# Substitutions in a nanobody against SpoVG

The target is septation protein SpoVG from unclassified Candidatus Omnitrophota.

Target sequence: MIEVVRLFKCEGEGNIKAYADVQVAGEVIIKGLRVIAGESGLFVGMPANKSKKDGKYYDIVIFQGDSKKILEDAVLTAYKAE

Starting nanobody, numbered sequentially: QVQLQESGGGLVQAGSSLRLACAATGSTSIIGFFGWYRQAPGKQRGMVAIIGYLGSTNYADSVKGRFTISRDNAKNTVYLQMNSLKPEDTATYYCHATTVPVRGGKVRLYNYWGQGTQVTVSS

Backbone model:
């Protein structure tokens, strides 16, 4: 079960439109998901670390299969409700 | 307050189909997820299927390929098409809805349950 527990919209002109926190299985809170404006519309960015080796960002939380679609539906629905 | 009204349950023979419906009334917020849950006597209530506002779905393994969840956002109504029914599907089926009011950056989730509709599948 994936539930959005916090959503904070960003003011300004950057591509990041909101931050969200989600609770998974009633027991785990994942903080710092991002609602991002891309060329094909809004999508949800996962928490990520910047690698010191190459300077690129790598996701540290991965949702697979139907769980990814459920996560995106929940976060984007909450973004649109505000 | 959101009120959920289930319909479509009944007594059928194995191999038959049923379609459940659940209409939500009284909501001033988006219903983010609808779900169908079921409970047989002596068992805990378990998820059967859920559907998000944007159309994402998830199913219990025991019903994949036989049951289909759908929703009509204009009518605030969720459906469960149940095909190839088995005696193991016998249960009370409950409609569930989660509203997603957002205020001041805080997301408050409210959960609502229907009263349940009986589905009985005989051999």
């Amino acid at each position: 079960m994936i539930e959005v527990v916090r959503l904070f919209k960003c003011e300004g002109e950057g591509n990041i439109k909101a931050y969200a926190d989600v609770q998974v299985a009633g027991e785990v809170i994942i903080k710092g998901l991002r609602v991002i404006a891309g060329e094909s519309g809004l999508f949800v960015g996962m928490p990520a670390n910047k690698s010191k080796k190459d300077g690129k960002y790598y996701d540290i939380v991965i949702f697979q299969g139907d769980s990814k679609k459920i996560l995106e539906d929940a976060v984007l629905t909450a973004y649109k409700a505000e | 307050q959101v009120q959920l009204q289930e319909s479509g349950g009944g007594l059928v023979q194995a191999g038959s189909s049923l379609r459940l419906a659940c209409a939500a009334t009284g909501s001033t917020s988006i219903i983010g997820f609808f779900g169908w849950y079921r409970q047989a006597p002596g068992k805990q209530r378990g998820m059967v299927a859920i559907i998000g506002y944007l159309g994402s779905t998830n199913y219990a393994d025991s019903v994949k390929g036989r049951f289909t969840i759908s929703r009509d956002n204009a009518k605030n109504t969720v459906y469960l098409q149940m095909n190839s029914l088995k005696p193991e599907d016998t249960a009370t089926y409950y409609c569930h809805a989660t509203t997603v009011p957002v205020r001041g950056g805080k997301v408050r989730l409210y959960n609502y349950w229907g009263q349940g509709t009986q589905v009985t599948v005989s051999s």

All structures and binding effects described here are computed predictions, not measurements.

## p.Gly52Arg

Binder Gly52, in CDR2, grazes target Asp73. Does p.Gly52Arg retain, exceed or fall short of the starting design's binding?

It falls far short in the prediction. No reliable binding arrangement emerges, perhaps because arginine cannot fit where glycine sits.

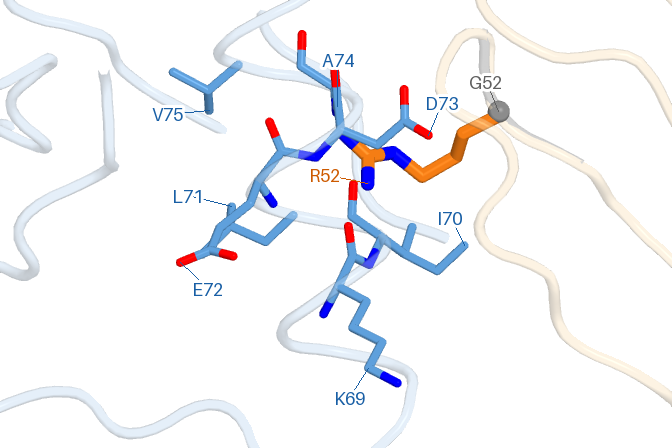
The p.Gly52Arg variant overlaid on the earlier pose, with the old side chain gray, the new orange and target Lys69 through Val75 blue. In every panel, a dashed line is a polar contact in that particular model; a bond that most other predictions lack is treated as absent in the text.

## p.Gly32Pro

Binder Gly32, in CDR1, brushes target Thr77. Any binding benefit from p.Gly32Pro?

None; it is a severe predicted liability. The nanobody cannot be placed with confidence, possibly because proline's rigid backbone distorts the loop.

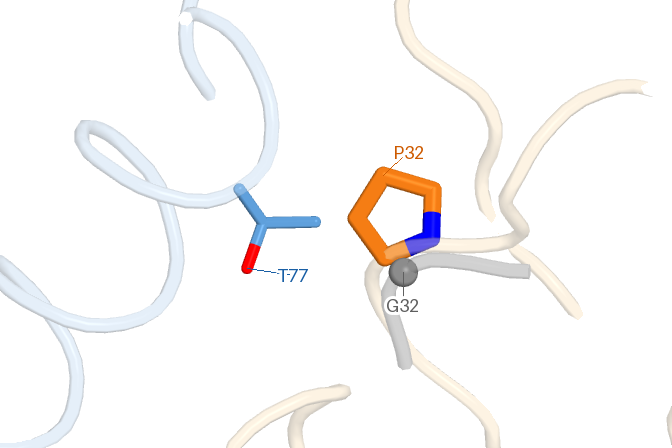
The p.Gly32Pro substitution beside target Thr77.

## p.Gly55Val

In CDR2, binder Gly55 hydrogen-bonds through its backbone to target Asp73. Might p.Gly55Val make a weaker binder?

Yes, a weaker one is predicted. The bond survives, so the contacts do not explain the decline.

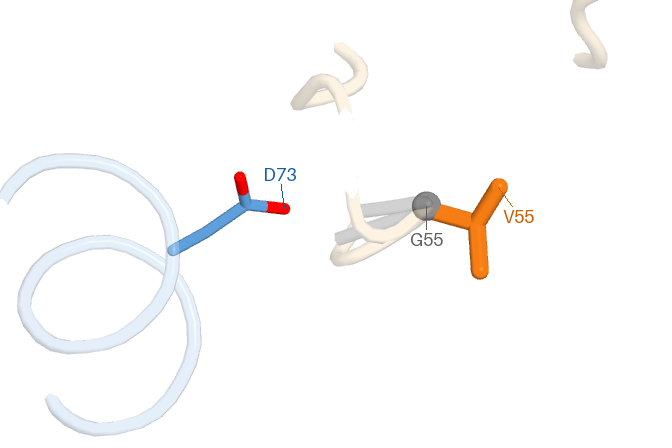
The p.Gly55Val substitution beside target Asp73.

## p.Gly55Thr

Threonine now replaces that same glycine beside target Asp73. Before ordering p.Gly55Thr, should we expect it to hurt binding?

No, it is predicted to be essentially neutral, and Gly55 stays. The backbone bond persists. Threonine branches like valine, so its polarity may be why it is better tolerated.

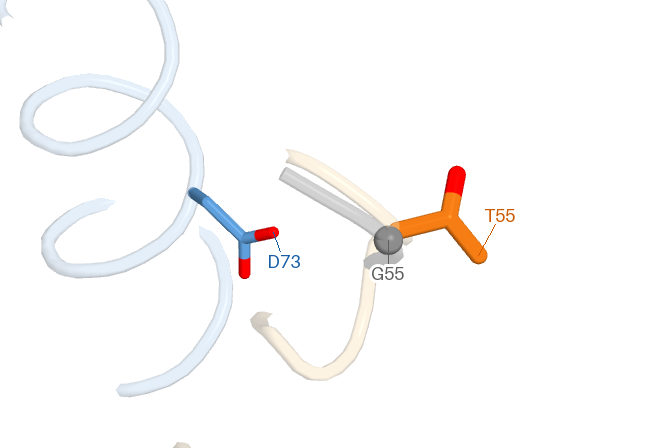
The p.Gly55Thr substitution beside target Asp73.

## p.Ile30Gln/p.Gly52Asp/p.Leu54Pro

Binder Ile30, in CDR1, skims target Thr77 and Ala81. In CDR2, Gly52 grazes target Asp73, which binder Leu54 grips through packing and a backbone hydrogen bond. Do these substitutions make the nanobody stickier?

No, far less sticky by prediction, with no convincing complex. Proline lacks a backbone NH to donate, and aspartate could repel target Asp73, but no single culprit is isolated.

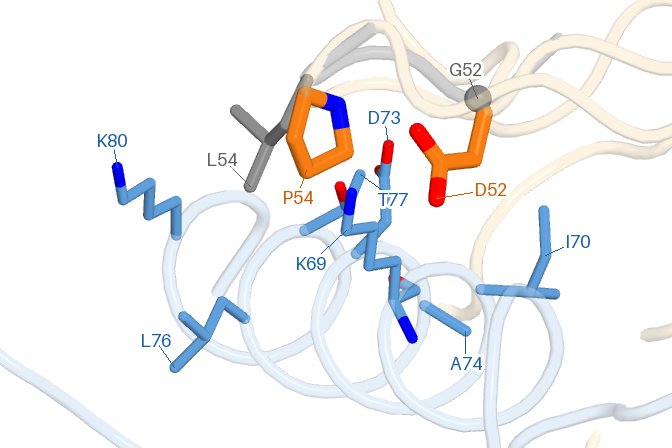
The p.Leu54Pro and p.Gly52Asp substitutions overlaid on the earlier pose, near target Ile70, Asp73 and Thr77.

## p.Asn58Leu

Binder Asn58, in CDR2, only just reaches target Asp66 and Ile70. Can you tell whether p.Asn58Leu damages the interface?

It is predicted to benefit binding, and is carried forward. Leucine settles against both residues, its nonpolar surface plausibly suiting target Ile70 better than an amide does.

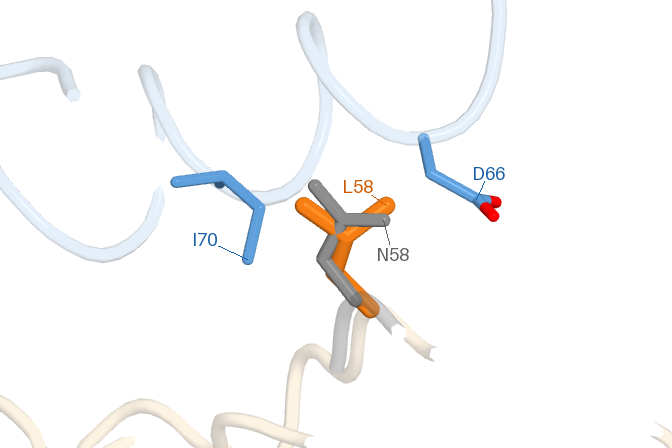
The p.Asn58Leu substitution with target Asp66 and Ile70.

## p.Ile30Thr/p.Leu54Tyr/p.Leu109Tyr

Binder Ile30 now rests against target Ala81, Leu54 against target Asp73 and Leu76, and CDR3's Leu109 against target Glu3. Does this variant match, exceed or trail the best design so far?

It exceeds it in predicted binding, and all three substitutions are kept. Tyr109 adds a hydrogen bond to target Val4's backbone, Tyr54 preserves leucine's contacts, and Thr30 makes only glancing contact. Elsewhere, binder packing shifts from target Ile70 and Thr77 toward Lys80 and Ala81. The new bond may help, though credit cannot be assigned.

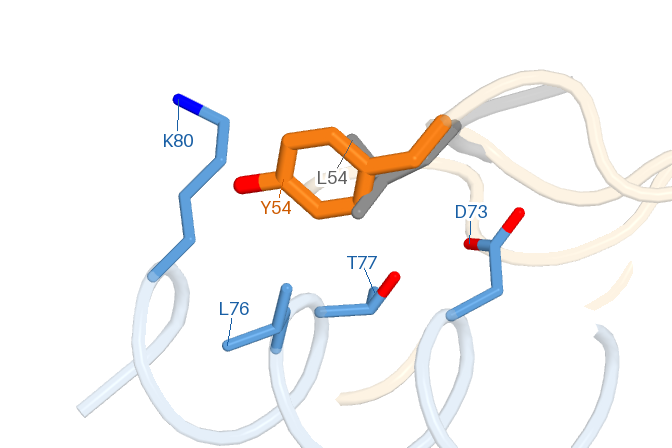
The p.Leu54Tyr substitution with target Asp73, Leu76, Thr77 and Lys80.

## p.Leu58Ser

Binder Leu58 now leans only on target Asp66. Any binding benefit from p.Leu58Ser?

No predicted benefit, no harm, and Leu58 stays. Serine keeps the contact and hydrogen-bonds to the aspartate, perhaps compensating for its smaller surface.

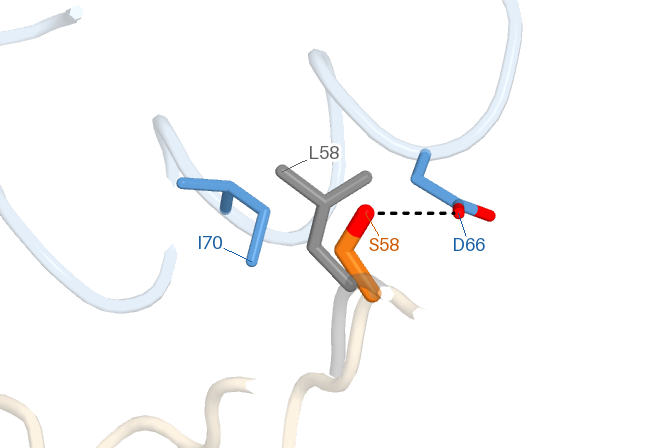
The p.Leu58Ser substitution with target Asp66 and Ile70.

## p.Val102Phe

Binder Val102, in CDR3, nestles against target Ala78, Ala81 and Glu82 at a helix's end. Might p.Val102Phe weaken binding?

Yes, modelled binding is weaker. The ring reaches target Leu7 but loses Ala78, suggesting that compact valine fits this spot better.

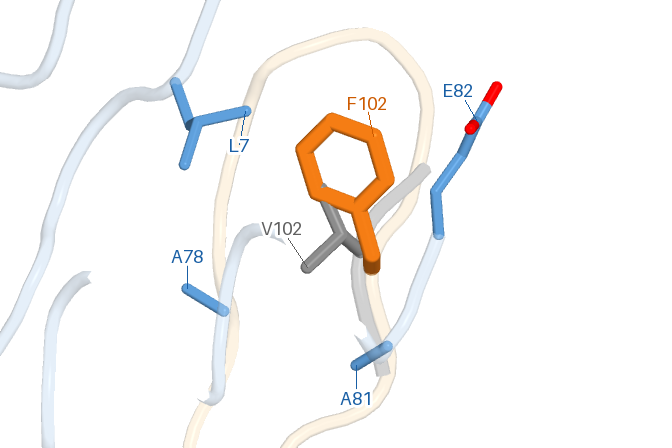
The p.Val102Phe substitution with target Leu7, Ala78, Ala81 and Glu82.

## p.Tyr54Lys

Binder Tyr54 lies against target Asp73 and Leu76, its backbone bonded to the aspartate. Before p.Tyr54Lys goes on an order sheet, does it hurt binding?

Yes, predicted binding suffers greatly. The contacts are unchanged and offer no explanation, though repulsion from nearby target Lys80 is conceivable.

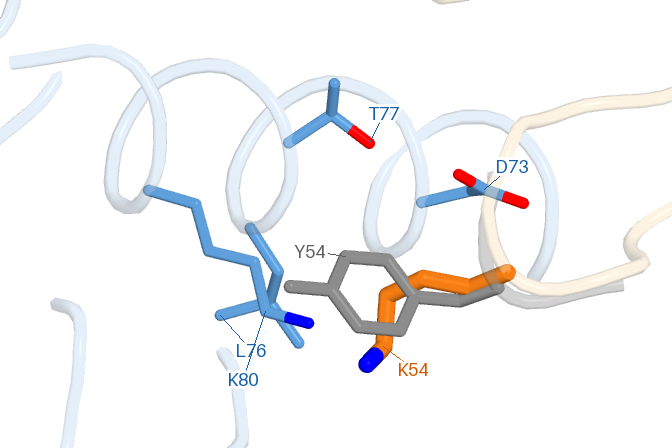
The p.Tyr54Lys substitution with target Asp73, Leu76, Thr77 and Lys80.

## p.Ser56Tyr

Binder Ser56, in CDR2, contacts target Lys69, Ile70 and Asp73, hydrogen-bonding to the last through both backbone and side chain. Does p.Ser56Tyr make the nanobody stickier?

No, it is computed to be less sticky. Despite new contacts, including target Asp66, the side-chain bond disappears and binder Phe33 leaves target Ile70 and Ala74. Tyrosine's hydroxyl probably extends too far to replace serine's.

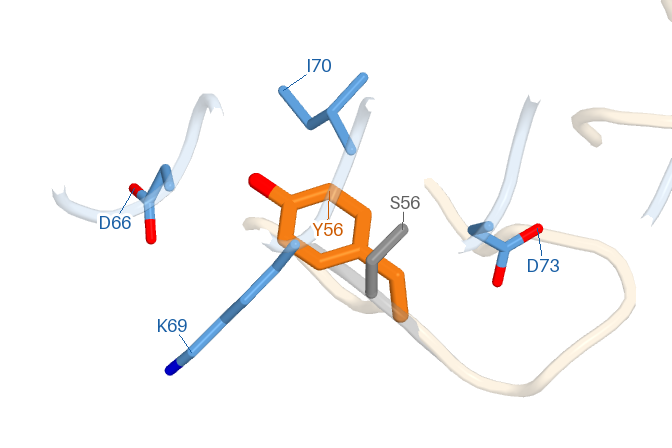
The p.Ser56Tyr substitution with target Asp66, Lys69, Ile70 and Asp73.

## p.Pro101Thr

Binder Pro101, in CDR3, makes no lasting contact with the target. Would p.Pro101Thr damage the interface?

No, binding is expected to benefit, and the substitution is kept. Threonine makes no consistent contact either, but binder Tyr53 regains target Thr77. Releasing proline's constraint may let the loops settle better.

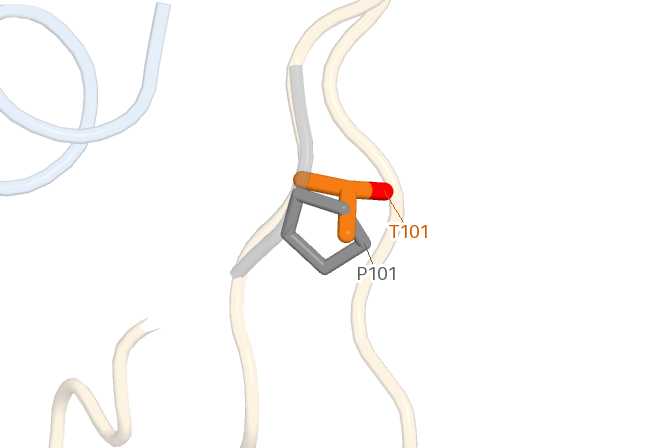
The p.Pro101Thr substitution, with no target residue near enough to draw.

## p.Tyr54Gln/p.Ser56Ile/p.Gly104Phe

Binder Tyr54 covers target Asp73, Leu76 and Thr77, Ser56 bonds to that aspartate, and CDR3's Gly104 brushes target Phe8. Does this variant equal, surpass or fall short of the best design so far?

Its predicted binding falls short. Gln54 hydrogen-bonds to target Thr77, but Ile56 lacks serine's side-chain bond and Phe104 remains peripheral. Binder Phe33 again loses its packing. The missing hydroxyl is a plausible cause, though not isolated here.

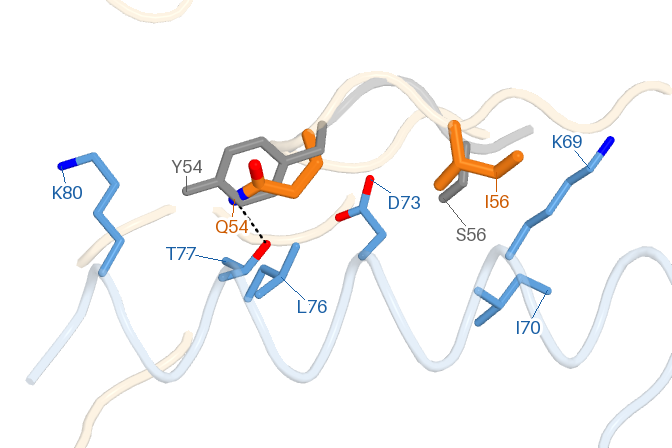
The p.Tyr54Gln and p.Ser56Ile substitutions with target Lys69, Asp73, Leu76 and Thr77.

## p.Val107Trp

Binder Val107, in CDR3, lies along target strand residues Val4, Val5 and Arg6, pairing backbones with Val5. Any binding benefit from p.Val107Trp?

None; it is a predicted liability. Tryptophan reaches target Leu7, Ala78 and Glu82 and bonds to Ala78's backbone, but the Val5 pairing is lost. Its bulk may pull the loop off the strand.

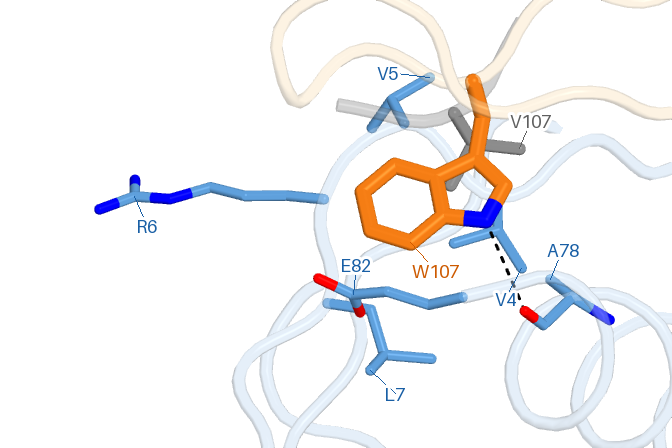
The p.Val107Trp substitution with target Val4 through Leu7, Ala78 and Glu82.

## p.Tyr54Leu/p.Val100Phe/p.Thr101Val

Binder Tyr54 meets target Asp73, Leu76 and Thr77. In CDR3, Val100 touches target Ala81, while Thr101 has no regular partner. Might these substitutions make a weaker binder?

Yes, a weaker one is modelled. Phe100 adds target Thr77 and Ala78, but binder Leu54, Tyr53 and Val102 lose target Thr77, Lys80 and Ala81, respectively. Those losses may outweigh the gains, though the substitutions' effects cannot be separated.

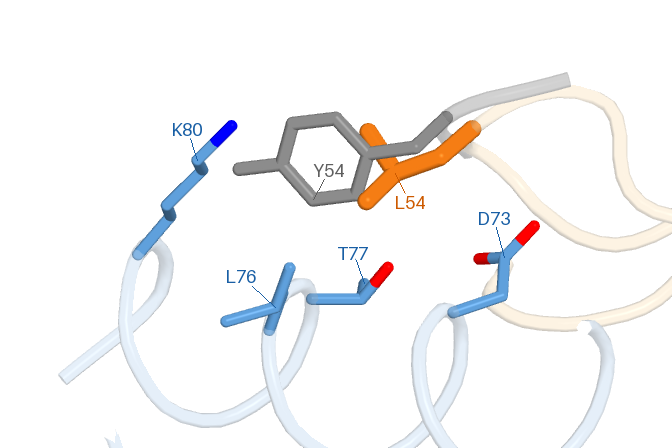
The p.Tyr54Leu substitution with target Asp73, Leu76, Thr77 and Lys80.

## p.Tyr53Asn

Binder Tyr53, in CDR2, rests on target Thr77 and Lys80, its backbone bonded to target Asp73. If we order p.Tyr53Asn, should we expect binding to suffer?

Yes, it is predicted to suffer. Asparagine keeps the backbone bond and adds a hydrogen bond to target Thr77, apparently too little to replace the ring's packing.

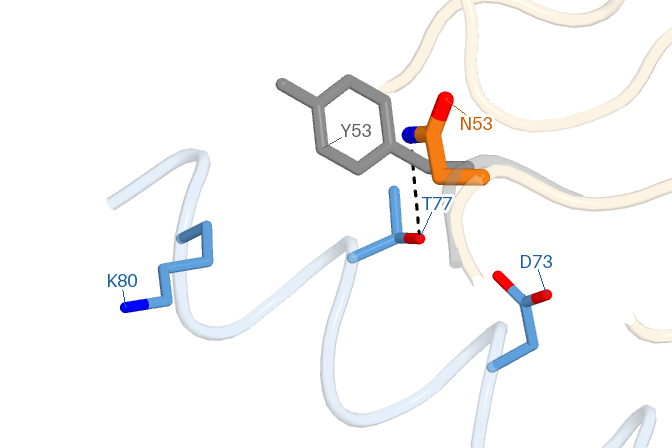
The p.Tyr53Asn substitution with target Asp73, Thr77 and Lys80.

## What SpoVG wants from a binder

The best design overall carries p.Ile30Thr/p.Leu54Tyr/p.Asn58Leu/p.Pro101Thr/p.Leu109Tyr. Its interface is confidently modelled, and it is predicted to bind far better than the start.

Final sequence: QVQLQESGGGLVQAGSSLRLACAATGSTSTIGFFGWYRQAPGKQRGMVAIIGYYGSTLYADSVKGRFTISRDNAKNTVYLQMNSLKPEDTATYYCHATTVTVRGGKVRYYNYWGQGTQVTVSS

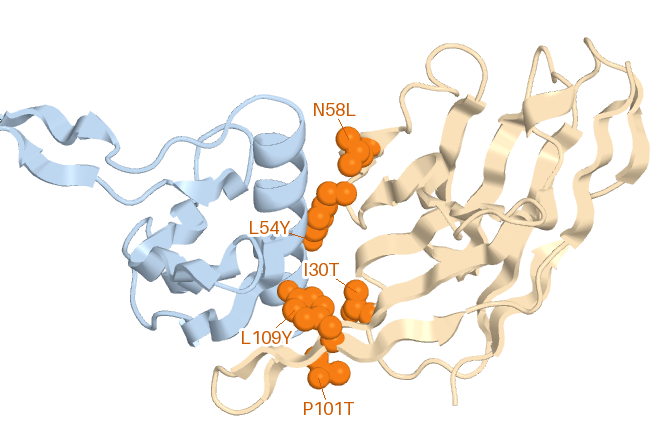
The final complex, with the target pale blue, the binder pale orange and substituted side chains as orange spheres.

The predictions favor a binder that holds both a helix and a strand. On the helix, the backbones of binder residues 53 to 56 converge on target Asp73. The preferred binder side chains are tyrosines at 53 and 54 for broad packing, although Tyr54's advantage over leucine is never isolated, and a small hydrogen-bonding serine at 56. Binder Phe33 covers target Ile70 and Ala74. Binder position 55 accepts glycine or threonine, and 58 leucine or serine.

Along the strand, binder Gly105 and Val107 pair backbones with target Leu7 and Val5, while binder Tyr109 bonds to target Val4's backbone. CDR3 fares best with compact valines at 102 and 107, and threonine rather than proline at 101.

The predictions argue against arginine at binder position 52, proline at 32, lysine at 54, valine at 55, asparagine at 53, and large rings at 56, 102 or 107. Those rings reach more of the target, but at the expense of contacts that already fit.